Q: The target is a MoaD/ThiS family protein from Methanomicrobiaceae: MPGLRPSACDDGGDQSMKIHIRAFARFREDFGERTDLTVPDACTLPDALRELTALKGHPETLFDDDGAVKDFVLVMVGGERLAPEDRHARLLAEGDEIVIYPPVSGG

The starting nanobody, numbered sequentially, is: QVQLQESGGGLVQAGGSLRLSCAASGTLASFNPMGWYRQAPGKERELVAGISNRGRTKYADSVKSRFTISRDNAKNTVYLQMNSLKPEDTAVYYCAAYQRGPTDSSYWGQGTQVTVSS

In silico complex, binder last:
């Protein structure tokens, strides 16, 4: 019987891609500074972060109770910071570098 | 310069079908991935379906088994076949295409309205 799975990415084997996650500040402590993930093609940003938390723990650090990426989590893909609406569904491609970091203190 | 043009939207009765198309103009490019998003009144934009340049697909749970995304790389065109339409599928549907480069590479169409009547 299938159970509940947090991962939204299927492993298609021959249609998988590598993505790179870099974490800063306290996120580095929870997830490591650099993590390489192999994910299916057409994986989204939230799916990749879900895989990161499945591997490293601490899903509550990145996701709210509704399963969305927290507003507190700032995300860059390819050098550009994503707006909140882009974070929910941003499709990823081979070699994407994803940077996650908390907001600057004092804001 | 890349431009995306959606077509195929309209008014349809519940249980009906529509086929959306999105053609990308410009140089022949390796867009990877391409996708369809939708935004209903009062809601945030959500991914409906995505497709990689190698043909792997991803679907929102709410549309699985009813919608099929496909692409024709020679025409730089992505399609969304929408079957068994429900009133909750009513939204503006947007095509998106991603092109990797040193800077922002996301491109969006103007949107096409899909309205599903009960």

A: All structures and effects here are computed predictions; none comes from a binding measurement.

Q: Are P to Y at binder position 33 and R to Q at position 56 predicted to give the target a stronger partner?

A: No, a far weaker one. In the starting design, P33 in CDR1 rests against the target's L91 and A93, and R56 in CDR2 against its Q15, P40 and D41. The mutant has no reliable docked arrangement, and this step cannot separate the two mutations. The starting design remains the template.

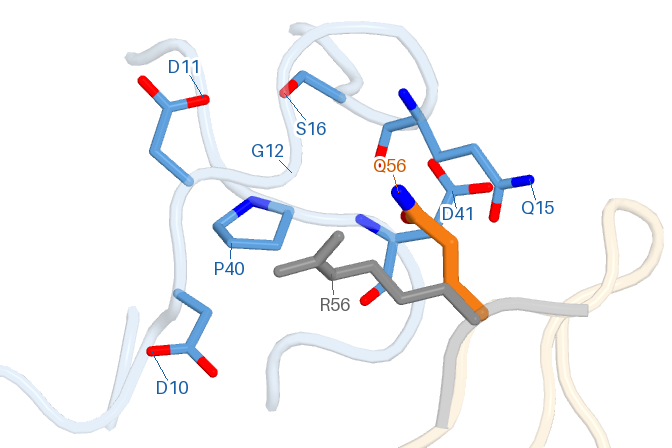
R to Q at 56, overlaid on the earlier pose near target Q15, P40 and D41, with the old side chain gray, the new one orange and target residues blue. Dashes in these pictures mark polar contacts in a single prediction; the discussion ignores those that don't recur across predictions.

Q: Are Y to W at position 98 and G to A at position 101 bad news for binding?

A: No, good news: predicted binding rises. In CDR3, Y98 lies against the target's R90, while the broader W98 also reaches its L91. Position 101 makes no lasting contact either way, and binder R56 gains a hydrogen bond to the backbone of target D41. The extra hydrophobic coverage may explain the gain, though neither mutation is tested alone. Both enter the template.

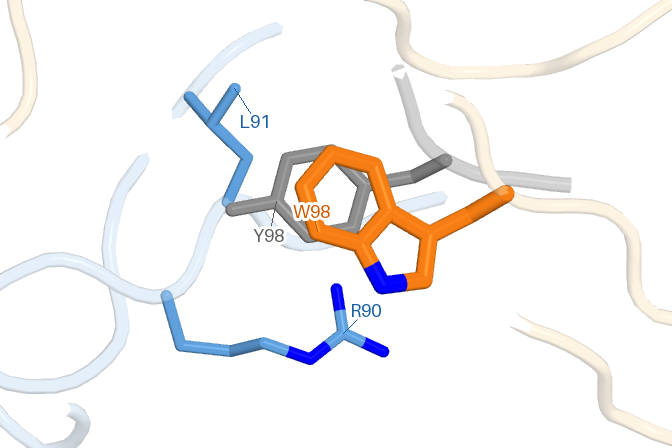
Y to W at 98, with target R90 and L91.

Q: Do G to P at position 50 and R to Y at position 56 make a weaker binder?

A: Yes, far weaker in the prediction. G50 in CDR2 only grazes the target's A42 and L91, while R56 hydrogen-bonds to the backbone of its D10 and D41. No convincing pose remains. Proline could strain the backbone, or tyrosine could fit poorly in this acidic stretch. The template stays.

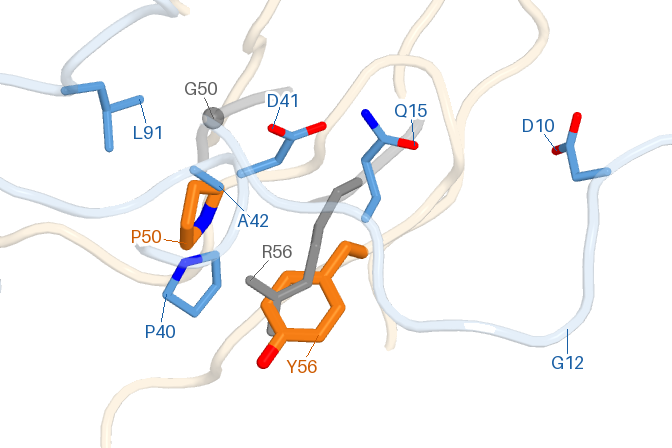
G to P at 50 and R to Y at 56, with target D10, D41, A42 and L91.

Q: Which direction does affinity move with D to H at position 104?

A: Downward, as modelled. Both versions of this CDR3 residue sit against the target's G78, and binder R45 even gains a hydrogen bond with target H88. The contacts do not explain the loss, and the template keeps D104.

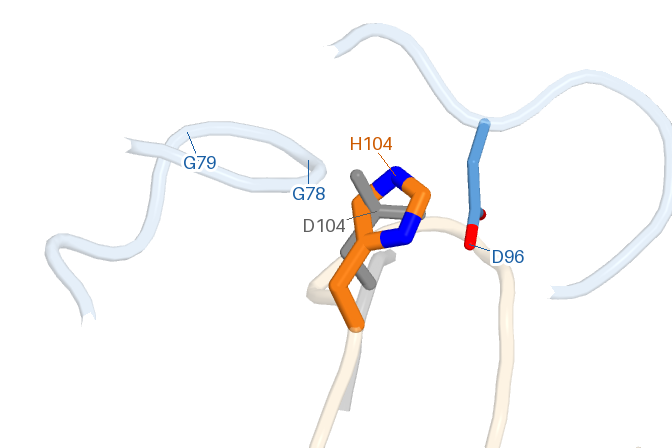
D to H at 104, with target G78, G79 and D96.

Q: Does the binder bind better with R to Y at position 56 and W to S at position 98?

A: No, it is expected to bind far worse, with no dependable pose. Serine is too short to cover the target's R90 and L91 as W98 does, and tyrosine removes the positive charge beside its D10, D11 and D41. Either could contribute, and neither is kept.

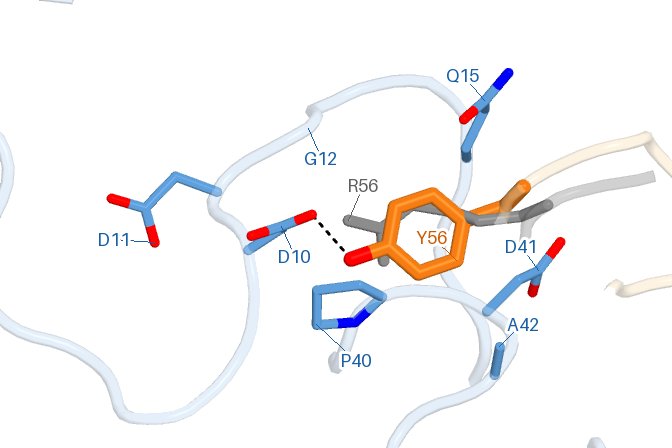
R to Y at 56, with target D10, D11, Q15 and D41.

Q: How does T to F at position 57 change affinity?

A: It is predicted to lower it sharply. Threonine and phenylalanine at this CDR2 position both just brush the target's A42, so the ring adds no contact, and the size of the loss is unexplained. The template is unchanged.

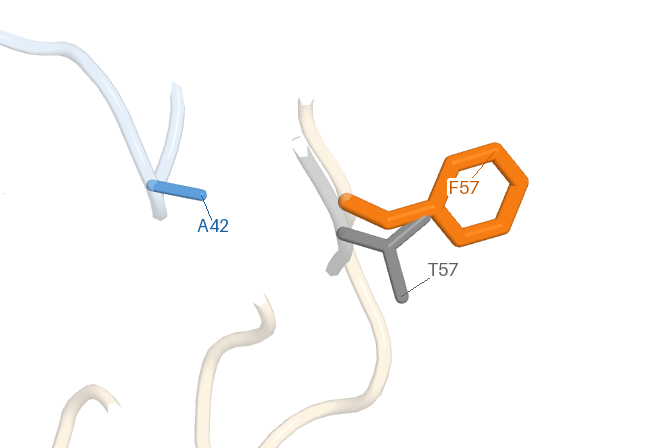
T to F at 57, with target A42.

Q: Does R to Q at position 56, on its own, give the target a stronger partner?

A: No, an equivalent one by prediction. Glutamine gives up arginine's hydrogen bonds but still lies against the target's Q15 and D41, and adds its G13. Binder R54 trades one hydrogen bond with target Q15 for another. A flexible polar side chain seems sufficient here, which casts suspicion on Y33 in the first step, although that template was different. R56 stays.

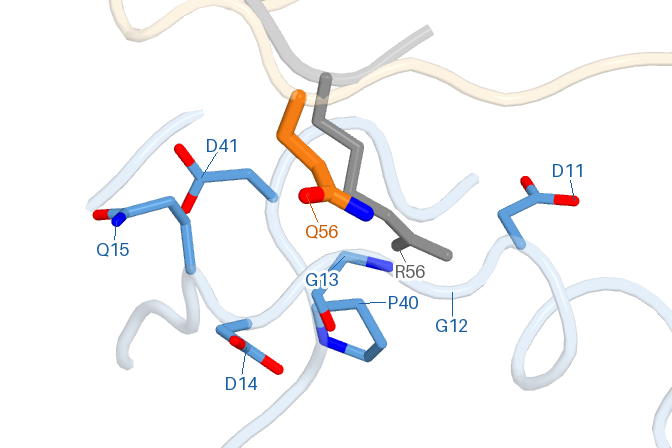
R to Q at 56, with target G13, Q15 and D41.

Q: Is T to I at position 57 bad news for binding?

A: Yes, predicted binding suffers. Threonine's faint contact with the target's A42 disappears, and isoleucine finds nothing to replace it. With phenylalanine also unfavorable, this position may prefer a small polar residue for reasons the contacts do not reveal. The template keeps T57.

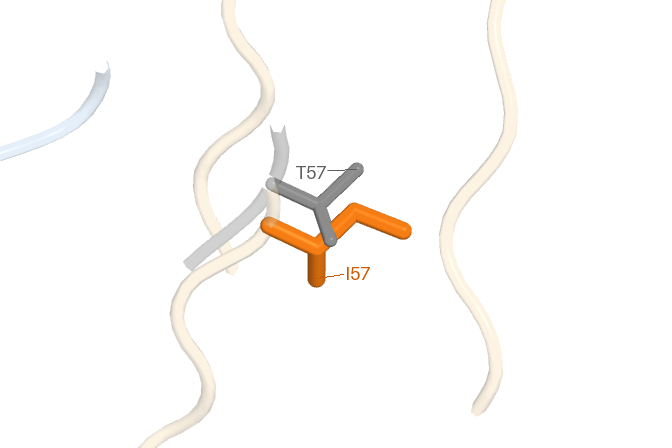
T to I at 57, with no target residue close enough to draw.

Q: Does N to Y at position 32 weaken the binder?

A: Yes, greatly, according to the model. N32 in CDR1 lightly touches the target's A93 and E94, whereas tyrosine holds no consistent contact. The ring may be too large to settle against that loop, though so small a lost contact hardly explains the drop. N32 remains.

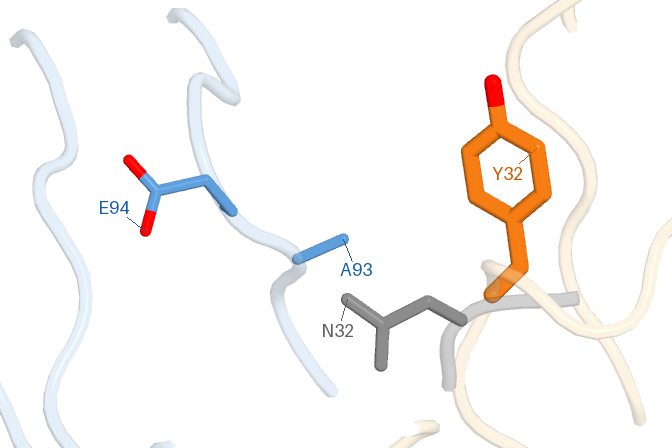
N to Y at 32, with target A93 and E94.

Q: Which way does affinity move with N to S at position 53 and D to S at position 104?

A: Upward, in the prediction. Position 53 in CDR2 has no stable contact before or after. D104 sits against the target's G78, while S104 only skims its G78 and D96. Nearby, binder R100 swaps a hydrogen bond to the backbone of target E94 for packing against that residue, and binder A101 gains a backbone-to-backbone hydrogen bond with E94 and rests on target G95.

Losing a negative charge near this acidic loop might let CDR3 settle closer. However, histidine also removes that charge and fares worse, so small size may matter too, or S53 may be responsible. Both serines join the template.

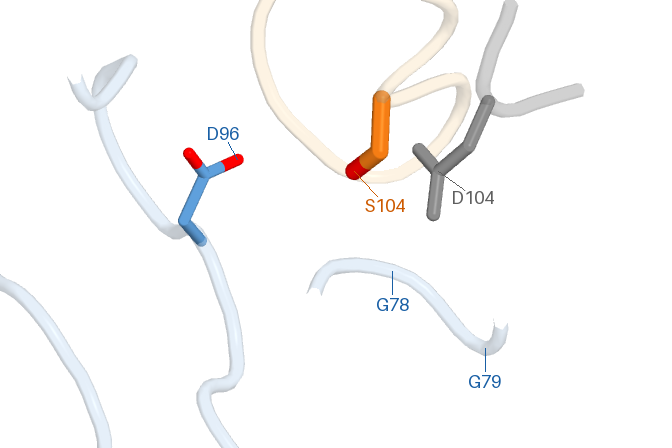
D to S at 104, with target G78, G79 and D96.

Q: Is binding better with G to N at position 35 and R to G at position 100?

A: No, computed binding is far worse, and no trustworthy pose emerges. G35 in CDR1 lies just within reach of the target's L91, where a side chain might crowd the interface. Glycine at 100 removes the arginine lying against target E94 and may loosen CDR3. Their effects cannot be separated, and both are dropped.

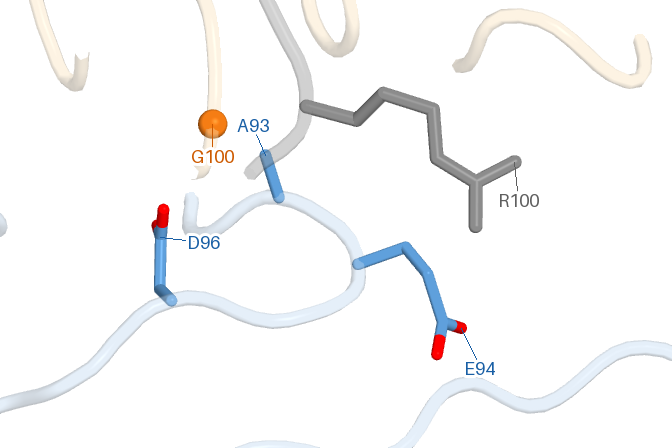
R to G at 100, with target A93, E94 and D96.

Q: How do R to H at position 54 and R to F at position 56 change affinity?

A: They probably lower it a great deal, as the model finds no convincing pose. R54 in CDR2 forms a salt bridge with the target's D41 and a hydrogen bond to its S16 backbone, while R56 bonds to the D41 backbone. Two largely uncharged rings are unlikely to reproduce that network. The template keeps both arginines.

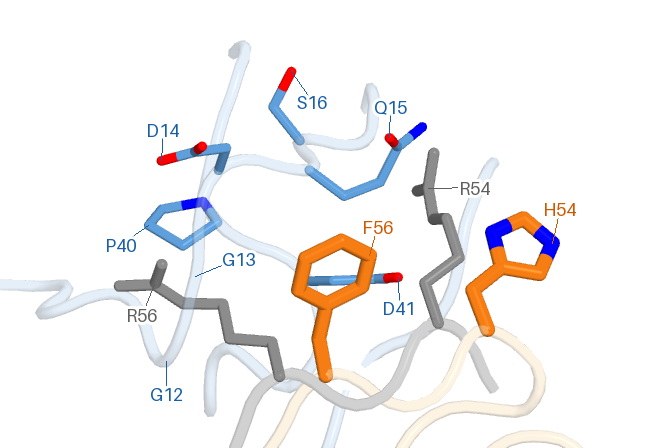
R to H at 54 and R to F at 56, with target Q15, S16, P40 and D41.

Q: Does R to Y at position 56, alone, give the target a stronger partner?

A: No, a far weaker one is predicted. Arginine contacts the target's P40 and hydrogen-bonds to its D41 backbone. Tyrosine bonds to the target's D14 backbone instead and lies against its D14, Q15 and D41. Binder K58 picks up target A42, but binder P33, S52 and R54 lose their packing against target A93, D41 and Q15, respectively. Since glutamine is tolerated, the likely trouble is the rigid ring disturbing its neighbors, more than the lost charge. R56 stays.

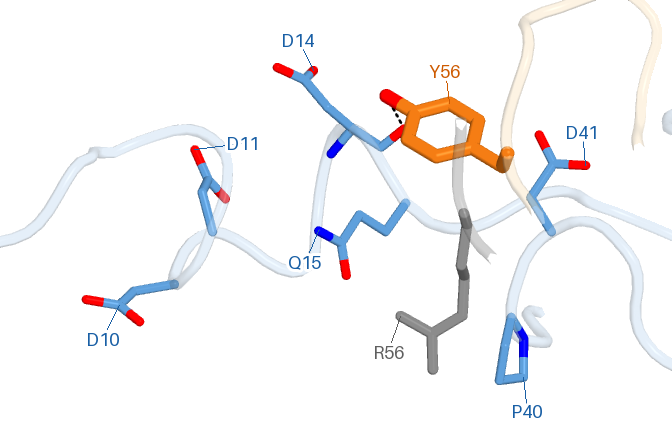
R to Y at 56, with target D14, Q15, P40 and D41.

Q: Is P to V at position 33 bad news for binding?

A: No, good news: modelled binding rises. Proline touches the target's L91, L92 and A93, and valine keeps L91 and A93. Next door, binder N32 now packs against target A93 and E94 and hydrogen-bonds to the E94 backbone. Valine is still small and hydrophobic, but may free the backbone enough for N32 to engage. V33 goes into the template.

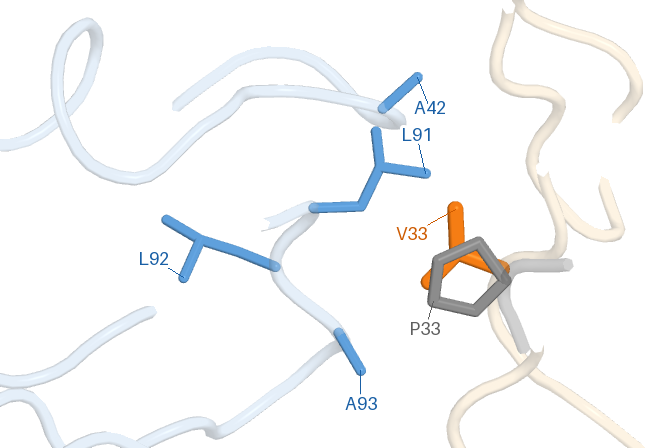
P to V at 33, with target L91, L92 and A93.

Q: Do R to L at position 100 and A to K at position 101 make a weaker binder?

A: Yes, far weaker as computed. Position 100 moves from the target's E94 to its G95, and lysine loses both of alanine's contacts, the backbone bond to E94 and the packing on G95. Binder N32 also lets go of target E94, and V33 of target A93. The pair seems to undo the hold on this whole loop, so neither is kept.

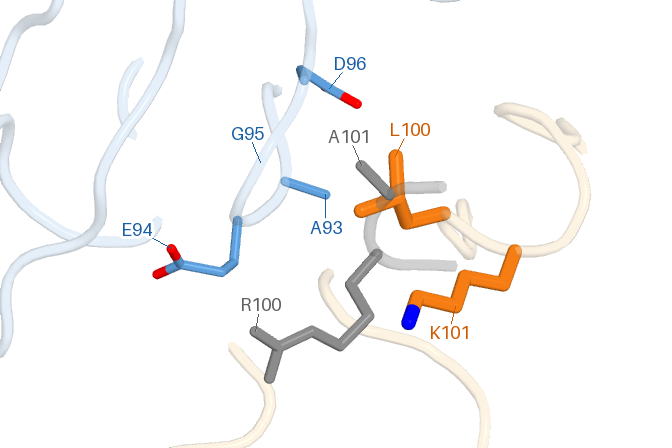
R to L at 100 and A to K at 101, with target A93, E94, G95 and D96.

Q: Which direction does affinity move with G to I at position 35 and R to W at position 56?

A: Steeply downward in the model, and the binder docks differently. Position 35 leaves the target's L91 for its D41 and A42, while position 56 leaves its Q15, P40 and D41 for D86, A89 and R90. The added bulk at one or both sites may not fit the original arrangement. The template stands.

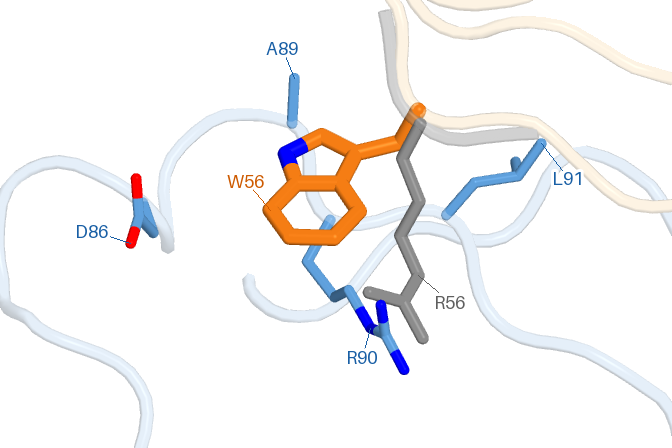
R to W at 56, with the old binder overlaid on the new pose near target D86, A89, R90 and L91.

Q: Does the binder bind better with N to K at position 32 and R to H at position 56?

A: No, predicted binding is far worse. Lysine forms a salt bridge with the target's D96 but gives up asparagine's hold on its E94. Histidine hydrogen-bonds to target D41 but loses P40. The pose shifts, and binder Y37 and R54 lose their hydrogen bonds with target L91 and Q15, respectively. The new salt bridge apparently cannot offset these losses, and the template is unchanged.

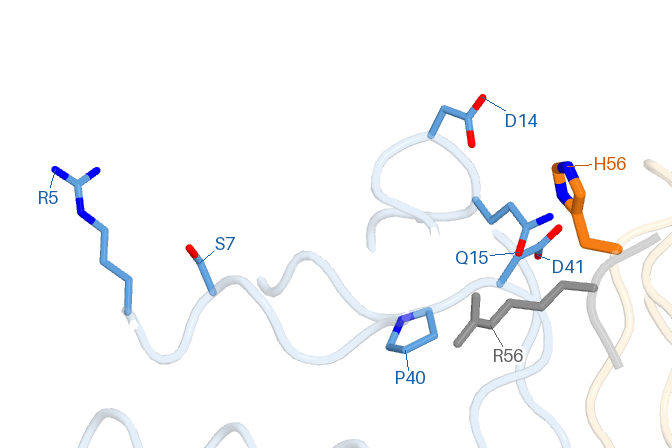
R to H at 56, with target D14, Q15, P40 and D41.

Q: Which design comes out best?

A: The template with V33, S53, W98, A101 and S104 has a confidently modelled interface and is predicted to bind far better than the start. Its sequence is: QVQLQESGGGLVQAGGSLRLSCAASGTLASFNVMGWYRQAPGKERELVAGISSRGRTKYADSVKSRFTISRDNAKNTVYLQMNSLKPEDTAVYYCAAWQRAPTSSSYWGQGTQVTVSS

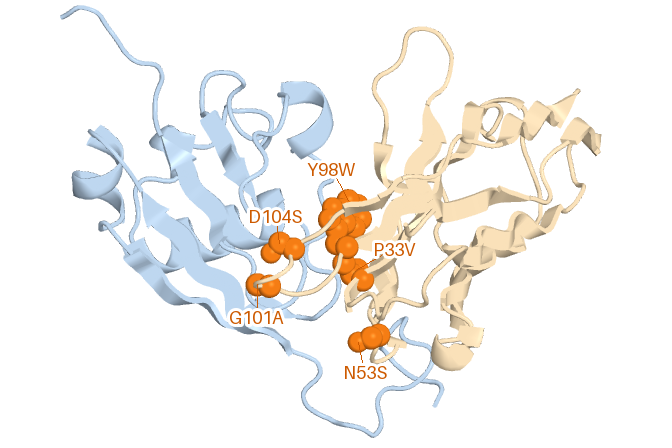
The final complex, with the target pale blue, the binder pale orange and side chains that differ from the start as orange spheres.

Q: What does this target want from a binder?

A: The predictions favor hydrophobic cover for the target's A89 to A93 stretch, supplied by a small V33, a broad W98 and framework residues Y37 and L47. Y37 also hydrogen-bonds to that backbone. Around target E94 and G95, they favor compact N32 and A101 making backbone hydrogen bonds, with R100 alongside.

Acidic patches are met by polar and positive side chains: binder S52, R54 and R56 at target D41, K58 at target D47, and R45 at target D86. Binder position 56 accepts glutamine as well as arginine, and the serines at 53 and 104 are favored as a pair.

The predictions argue against tyrosine at binder positions 32 and 56, large hydrophobic residues at 57, and histidine at 104. Other rings at 56, tyrosine at 33, and replacements for G35, G50, R54 or R100 also look risky, though that evidence comes only from paired mutations.